A tyrosine on one helix of the target, a methyltransferase domain, was the landmark of this site: in the starting model, side chains from a loop and two helices of a 63-residue minibinder gathered around it. All structures and binding effects described here were computed, and none was measured.

Target sequence: MKDTLKYTQSYETEKSLQHYSEAIFNVGMLKAEQTLLKKYFGNNLDIKIADLGCGPGRFSLNALLLGYLNIDGYDISKASIKLAKYIQTKEMFQKPNTQLNFYQADLTKNNSLKENHYHVAFFTFNSLMCIPGHQNKIKALKNAWNSLLKGGILIFTADEVDNDIKKQQHIQQAAERLVKSNITNWRAEDVIYQIENKEGVLCFYNKEDILKLLQESSLPKPIFIAKRDEIAQETLQGQKFSDNAYYYVLRK

Starting binder: MTKLERHFQSLEDNGVDIPEELKEVLLEDAQDSPQDVKDAVAVLTVFFDRDLVVEKANEILAQ

That tyrosine, Tyr86, met binder Pro19, Glu21, Leu22, Val25 and Phe47. Nearby, target Lys82 hydrogen-bonded to the binder's backbone, while the binder's third helix lay across target Ala79, Leu83 and Leu17. Each trial was compared with the parent, meaning the best design up to that point.

The first trial made Arg50Phe in the binder's fourth helix. According to the prediction, the variant bound the target worse than the parent. Arginine had formed a salt bridge with target Glu14. Phenylalanine touched Glu14 and Tyr11 in a shifted pose, but this packing apparently did not repay the lost charge pair.

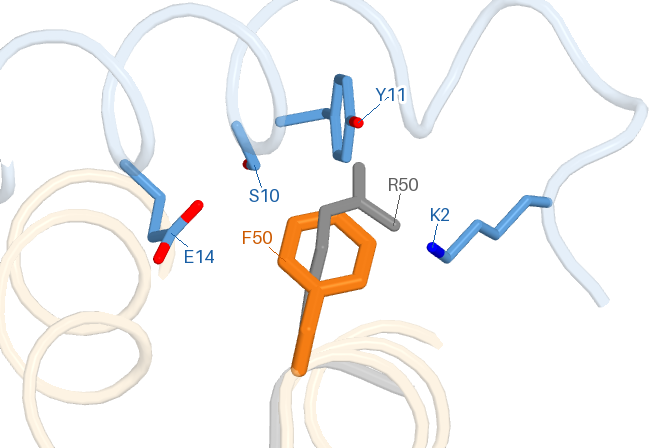
Arg50Phe near target Tyr11 and Glu14, with the old binder laid onto the new pose, the old side chain gray, the new one orange and target residues blue. Throughout, dashed lines are the polar contacts of just the one model drawn; only those that persist from model to model count as bonds in the text.

With Val46Asn, in the third helix, the binder was predicted to hold the target less firmly. Valine had rested against target Leu17 and Gln18, whereas asparagine hydrogen-bonded to Ser21 and the pose moved. An amide must shed water to enter an interface, so the new bond was probably a poor exchange for nonpolar contact.

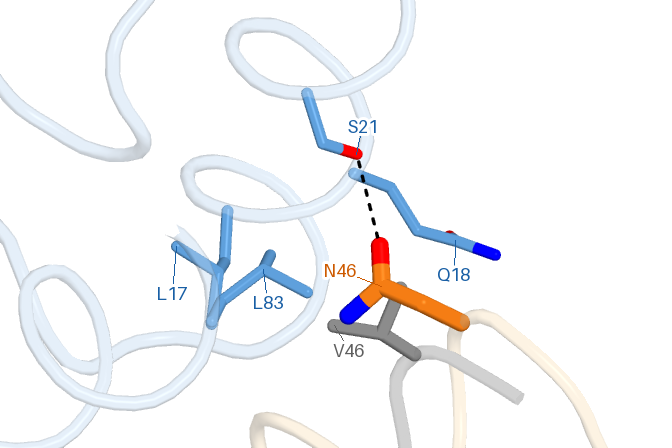
Val46Asn among target Leu17, Gln18, Ser21 and Leu83.

Relative to the parent, Leu61Tyr made the design a better predicted binder. Leucine, in the fourth helix, had made no lasting contact, but the longer tyrosine reached target Tyr7. As the pose shifted, binder Val37 also met Tyr7, Glu21 met target Thr89 and Asp39 met target Ala79, while Val46 left target Gln18. The gain may have owed as much to this resettling as to the ring itself. Leu61Tyr was carried forward.

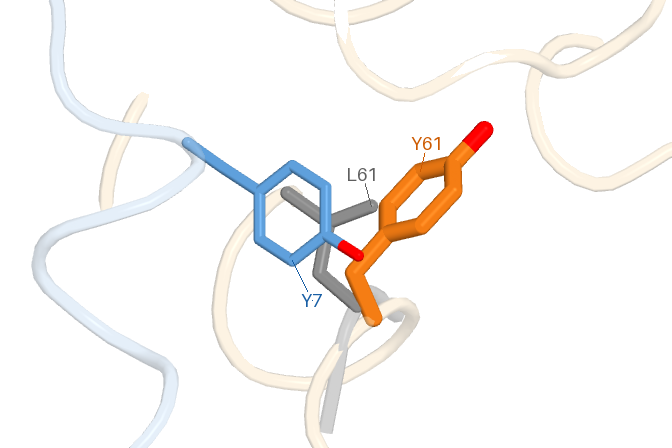
Leu61Tyr beside target Tyr7, with the old binder laid onto the new pose.

With Val25Ile introduced in the second helix, the computed affinity held about steady. Both side chains lay against target Lys82, Lys85 and Tyr86, although the backbone hydrogen bond from this position to Lys82 disappeared and a few contacts changed elsewhere. Either branched hydrophobic residue seemed acceptable, and the parent stayed.

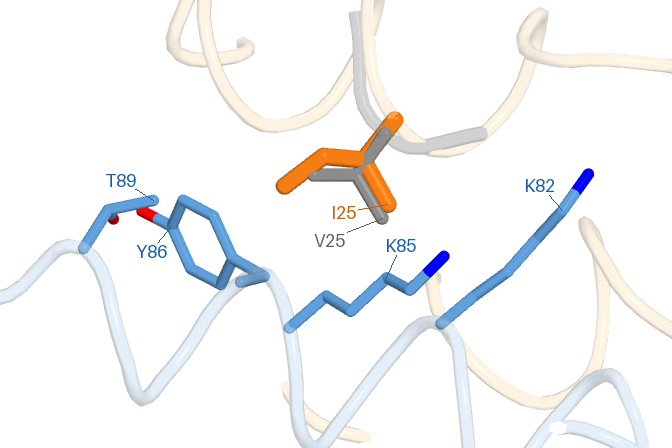
Val25Ile with target Lys82, Lys85, Tyr86 and Thr89.

The next trial combined Asp29Ser, Asp39Gln, Ala42Ile and Tyr61Phe, and the variant was predicted to bind far worse than the parent. It could not be placed reliably on the target. In the parent, Asp39 had touched target Lys78 and Ala79, and Ala42 had touched target Gln9. Enlarging both may have crowded the third helix, but no single mutation could be blamed.

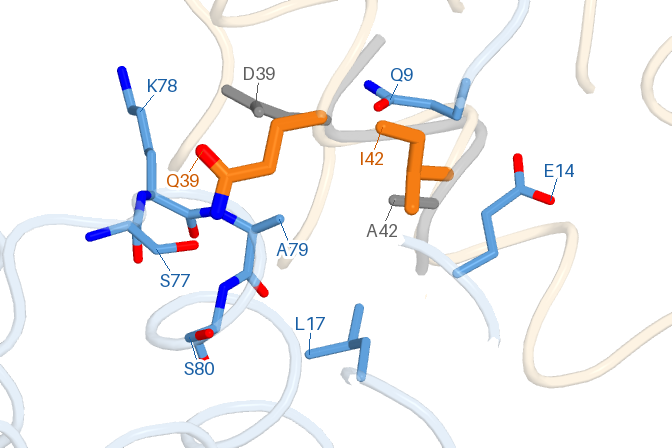
Asp39Gln and Ala42Ile laid onto the earlier pose, near target Gln9, Glu14, Lys78 and Ala79.

With Glu55Lys, the modelled binder held the target about as firmly as before. Neither residue at this fourth-helix position kept contact with the target, which probably explains why reversing the charge mattered so little. The mutation was not kept.

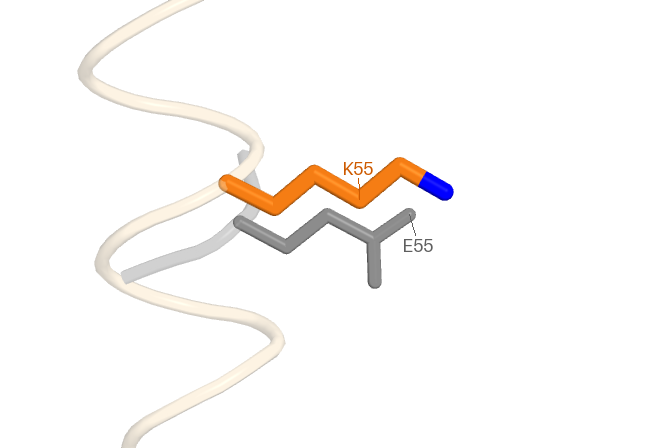
Glu55Lys, with no target residue close enough to draw.

Together, Glu20Lys, Ser33Asn, Pro34Glu and Tyr61Leu gave a binder predicted to be roughly equivalent to the parent. The first three new residues made no steady contact, and leucine at 61 now reached target Tyr7, so that contact did not strictly need a ring. Binder Thr45 gained a hydrogen bond to target Glu14, while the Leu26 backbone lost one to target Lys82. Such exchanges may have cancelled out, and the parent was retained.

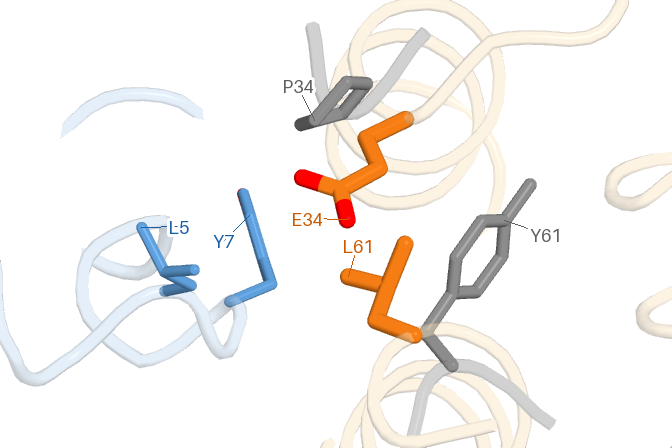
Tyr61Leu and Pro34Glu near target Leu5 and Tyr7.

With His7Phe, Val25Ile, Pro34Glu and Phe47Tyr introduced, the predicted affinity rose. Phe7 and Glu34 had no steady partner on the target. Ile25 kept valine's contacts, backbone hydrogen bond included, and Tyr47 lay against target Leu83 and Tyr86 as phenylalanine had. The pose shifted, returning binder Val46 to target Gln18 and loosening the contacts of binder Glu21 and Val37. These contacts did not explain the gain or single out a mutation. All four joined Leu61Tyr in the new parent.

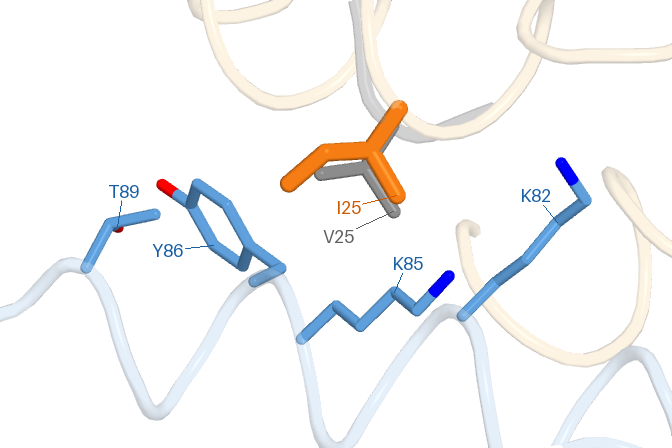
Val25Ile beside target Lys82, Lys85, Tyr86 and Thr89.

The variant carrying Leu22Ala, Asp39Asn, Ala42Phe and Val46Glu bound far worse than this parent, according to the prediction, and yielded no trustworthy pose. It shortened a side chain that had touched target Tyr86, removed a negative charge beside target Lys78, and placed both a bulky ring and a carboxylate near target Leu17. Any of these could have contributed.

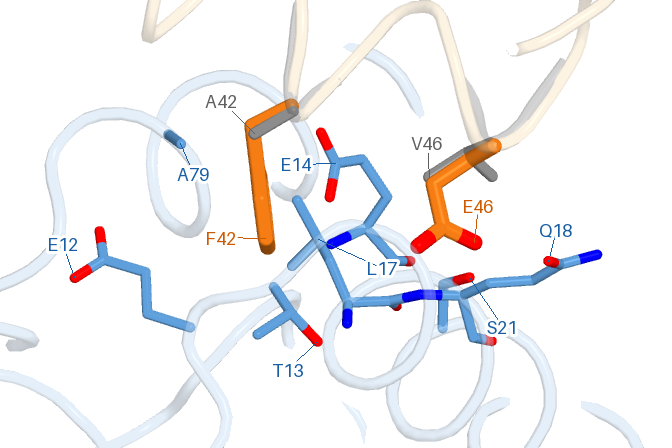
Val46Glu and Ala42Phe laid onto the earlier pose, near target Glu14, Leu17, Gln18 and Ala79.

With Glu21His, Leu22Phe, Ile25Met and Val43Ala, the binder was expected to hold the target far less firmly. Again its position was uncertain. The parent's Leu22 and Ile25 had fitted against target Tyr86, and its Val43 against target Ala79 and Leu83. All three replacements were still nonpolar, which suggested that size and shape mattered too, although the histidine's part could not be separated.

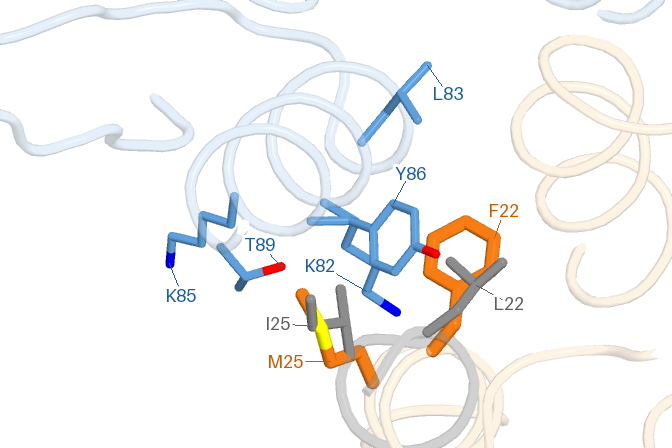
Ile25Met and Leu22Phe with target Lys82, Leu83, Lys85 and Tyr86.

Relative to the parent, Ile25Asn made the design a far poorer predicted binder. Asparagine added a hydrogen bond to the backbone of target Lys82 but gave up packing against Lys85 and Tyr86. Binder Leu26 lost its backbone bond to Lys82 and binder Glu28 its salt bridge to Lys85, though Asp36 gained a bridge to target Lys78. Lysine has a long hydrocarbon stem beneath its charge, so these lysines and the tyrosine probably formed a patch suited to a hydrophobic partner.

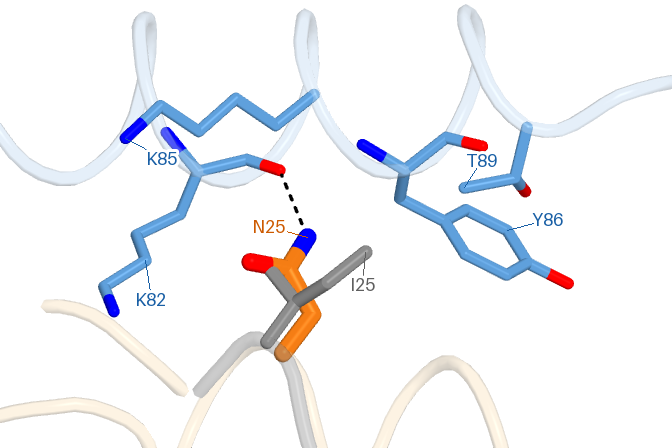
Ile25Asn with target Lys82, Lys85, Tyr86 and Thr89.

With Phe8Leu introduced in the first helix, the computed affinity stayed about level. Neither side chain engaged the target, which was the likely reason. Elsewhere, binder Glu21 gained packing against target Tyr86 and binder Leu26 lost packing against target Lys82. The parent was unchanged.

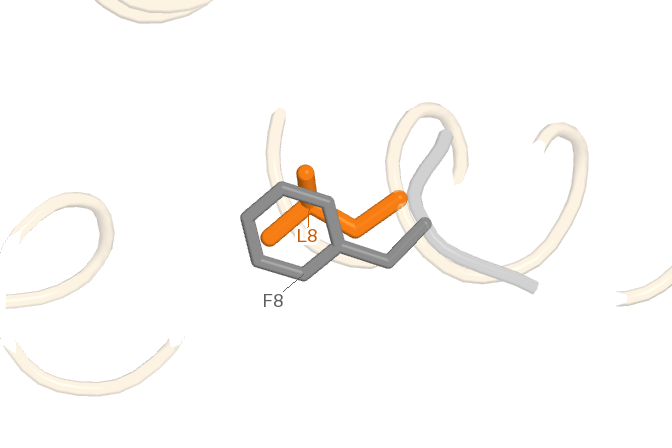
Phe8Leu, with no target residue near enough to appear.

The Asp39His variant was predicted to bind far worse than the parent. Aspartate had lain against target Lys78, and histidine touched both Lys78 and Ala79, so the contacts alone did not account for the drop. Losing a negative charge beside the lysine, or fitting a ring into limited space, were plausible causes.

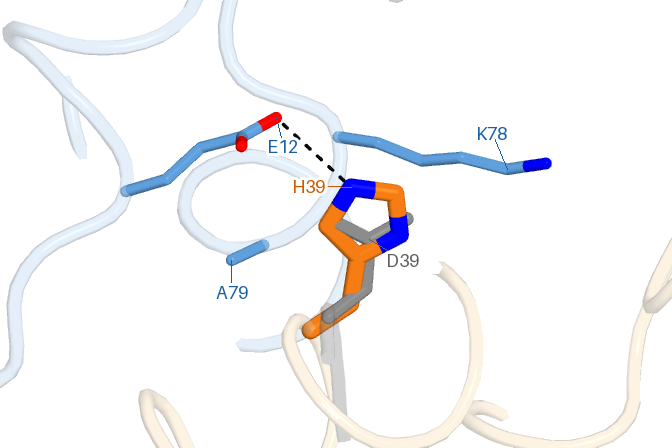
Asp39His near target Glu12, Lys78 and Ala79.

With Val43Tyr, the binder held the target far less firmly in the prediction, and no dependable pose emerged. Valine had sat against target Ala79 and Leu83. An alanine lets a partner helix approach closely, and the much larger tyrosine probably found no room there.

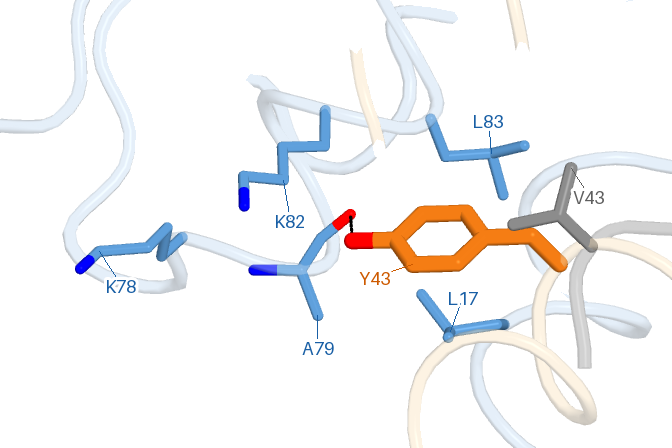
Val43Tyr among target Leu17, Lys78, Ala79, Lys82 and Leu83.

Glu21Asp, Leu22Glu, Tyr47Trp and Arg50Lys together made a far poorer predicted binder than the parent. Yet Trp47 extended its reach to target Ile87, and Lys50 formed a salt bridge with target Glu14 and a hydrogen bond with Gln18. Against this, Glu22 put a charge where leucine had met target Tyr86, and Ile25 lost its backbone bond to target Lys82. Partly burying that carboxylate may have outweighed the added contacts, though the trial did not isolate it.

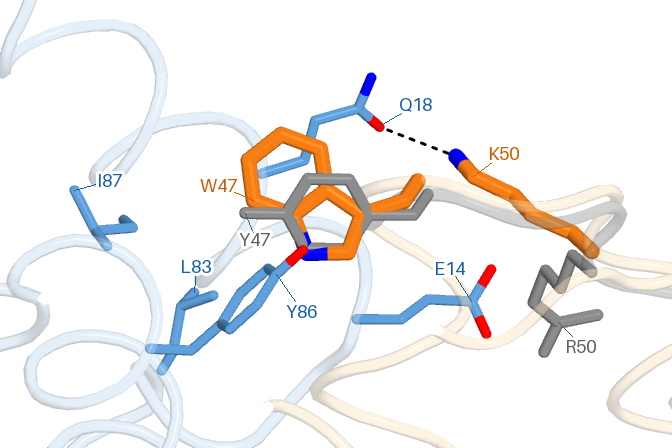
Tyr47Trp and Arg50Lys with target Glu14, Gln18, Leu83, Tyr86 and Ile87.

With Phe8Leu, Ile25Val, Glu34Pro and Ala42Leu introduced, the modelled affinity fell. Val25 preserved isoleucine's contacts, and Pro34 met target Leu5. Where Ala42 had only grazed the target, leucine pressed against Gln9, Thr13, Glu14 and Ala79. Binder Glu21 and Val41 gained packing while Leu26 and Val46 lost some. Since Phe8Leu and the valine–isoleucine exchange had each been neutral alone, bulk at 42 was a reasonable but unproven suspect.

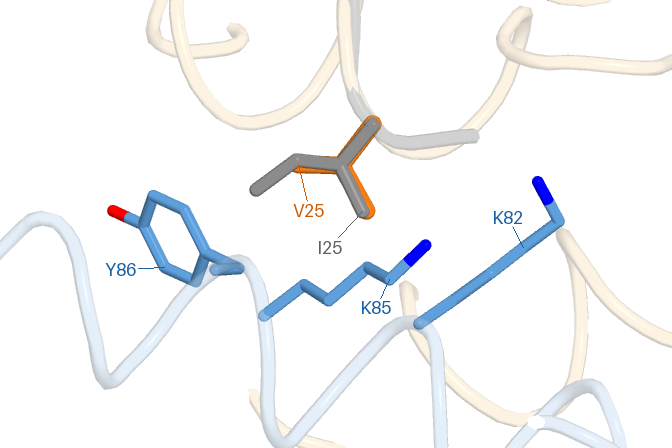
Ile25Val beside target Lys82, Lys85 and Tyr86, with the old binder laid onto the new pose.

According to the prediction, the variant with Ile25Val, Asp36Asn, Tyr47Phe and Arg50Met bound far worse than the parent. Val25 and Phe47 kept the same packing partners, Asn36 brushed target Lys82, and Met50 touched target Tyr11 and Glu14. However, the pose shifted, and binder residues 25, 26 and 28 all lost their backbone hydrogen bonds to Lys82. That loss, perhaps with the removal of charges at 36 and 50, offered a likely explanation.

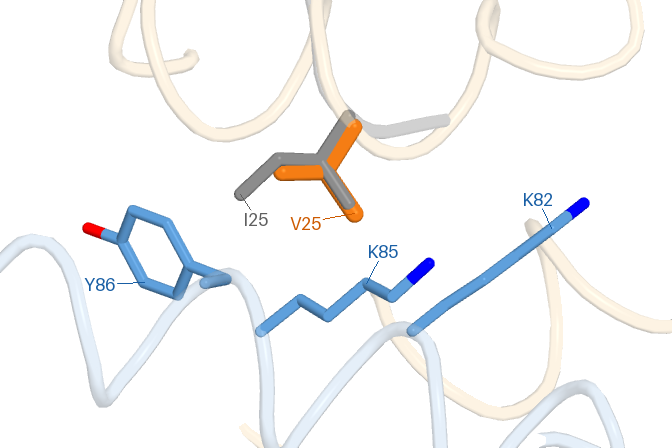
Ile25Val with target Lys82, Lys85 and Tyr86, the old binder again laid onto the new pose.

The best design overall came from the eighth trial and carried His7Phe, Val25Ile, Pro34Glu, Phe47Tyr and Leu61Tyr. It was predicted to bind better than the starting design, and its interface was modelled with confidence.

Final binder: MTKLERFFQSLEDNGVDIPEELKEILLEDAQDSEQDVKDAVAVLTVYFDRDLVVEKANEIYAQ

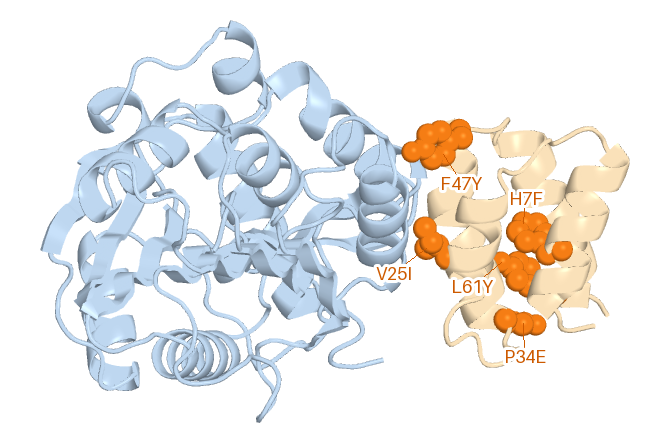
The final complex, with the target pale blue, the binder pale orange and the side chains that differ from the start as orange spheres.

Taken together, the predictions favored a closely fitted nonpolar face on the binder. Pro19, Leu22, isoleucine or valine at 25, and tyrosine or phenylalanine at 47 surrounded target Tyr86, while compact valines at 43 and 46 covered target Ala79, Leu83 and Leu17. Around this core, the favored designs offered backbone hydrogen bonds from positions 25, 26 and 28 to target Lys82, Glu28 to target Lys85, Asp39 to target Lys78, and Thr45 to target Glu14. Arginine was preferred to phenylalanine at 50, although it only skimmed Glu14 in the final model, and tyrosine at 61 helped when introduced alone.

The predictions disfavored asparagine at binder positions 25 and 46, even with its added hydrogen bonds, as well as histidine at 39 and tyrosine at 43. Less certainly, because the evidence came from combined mutations, they also argued against replacing Leu22 or enlarging Ala42.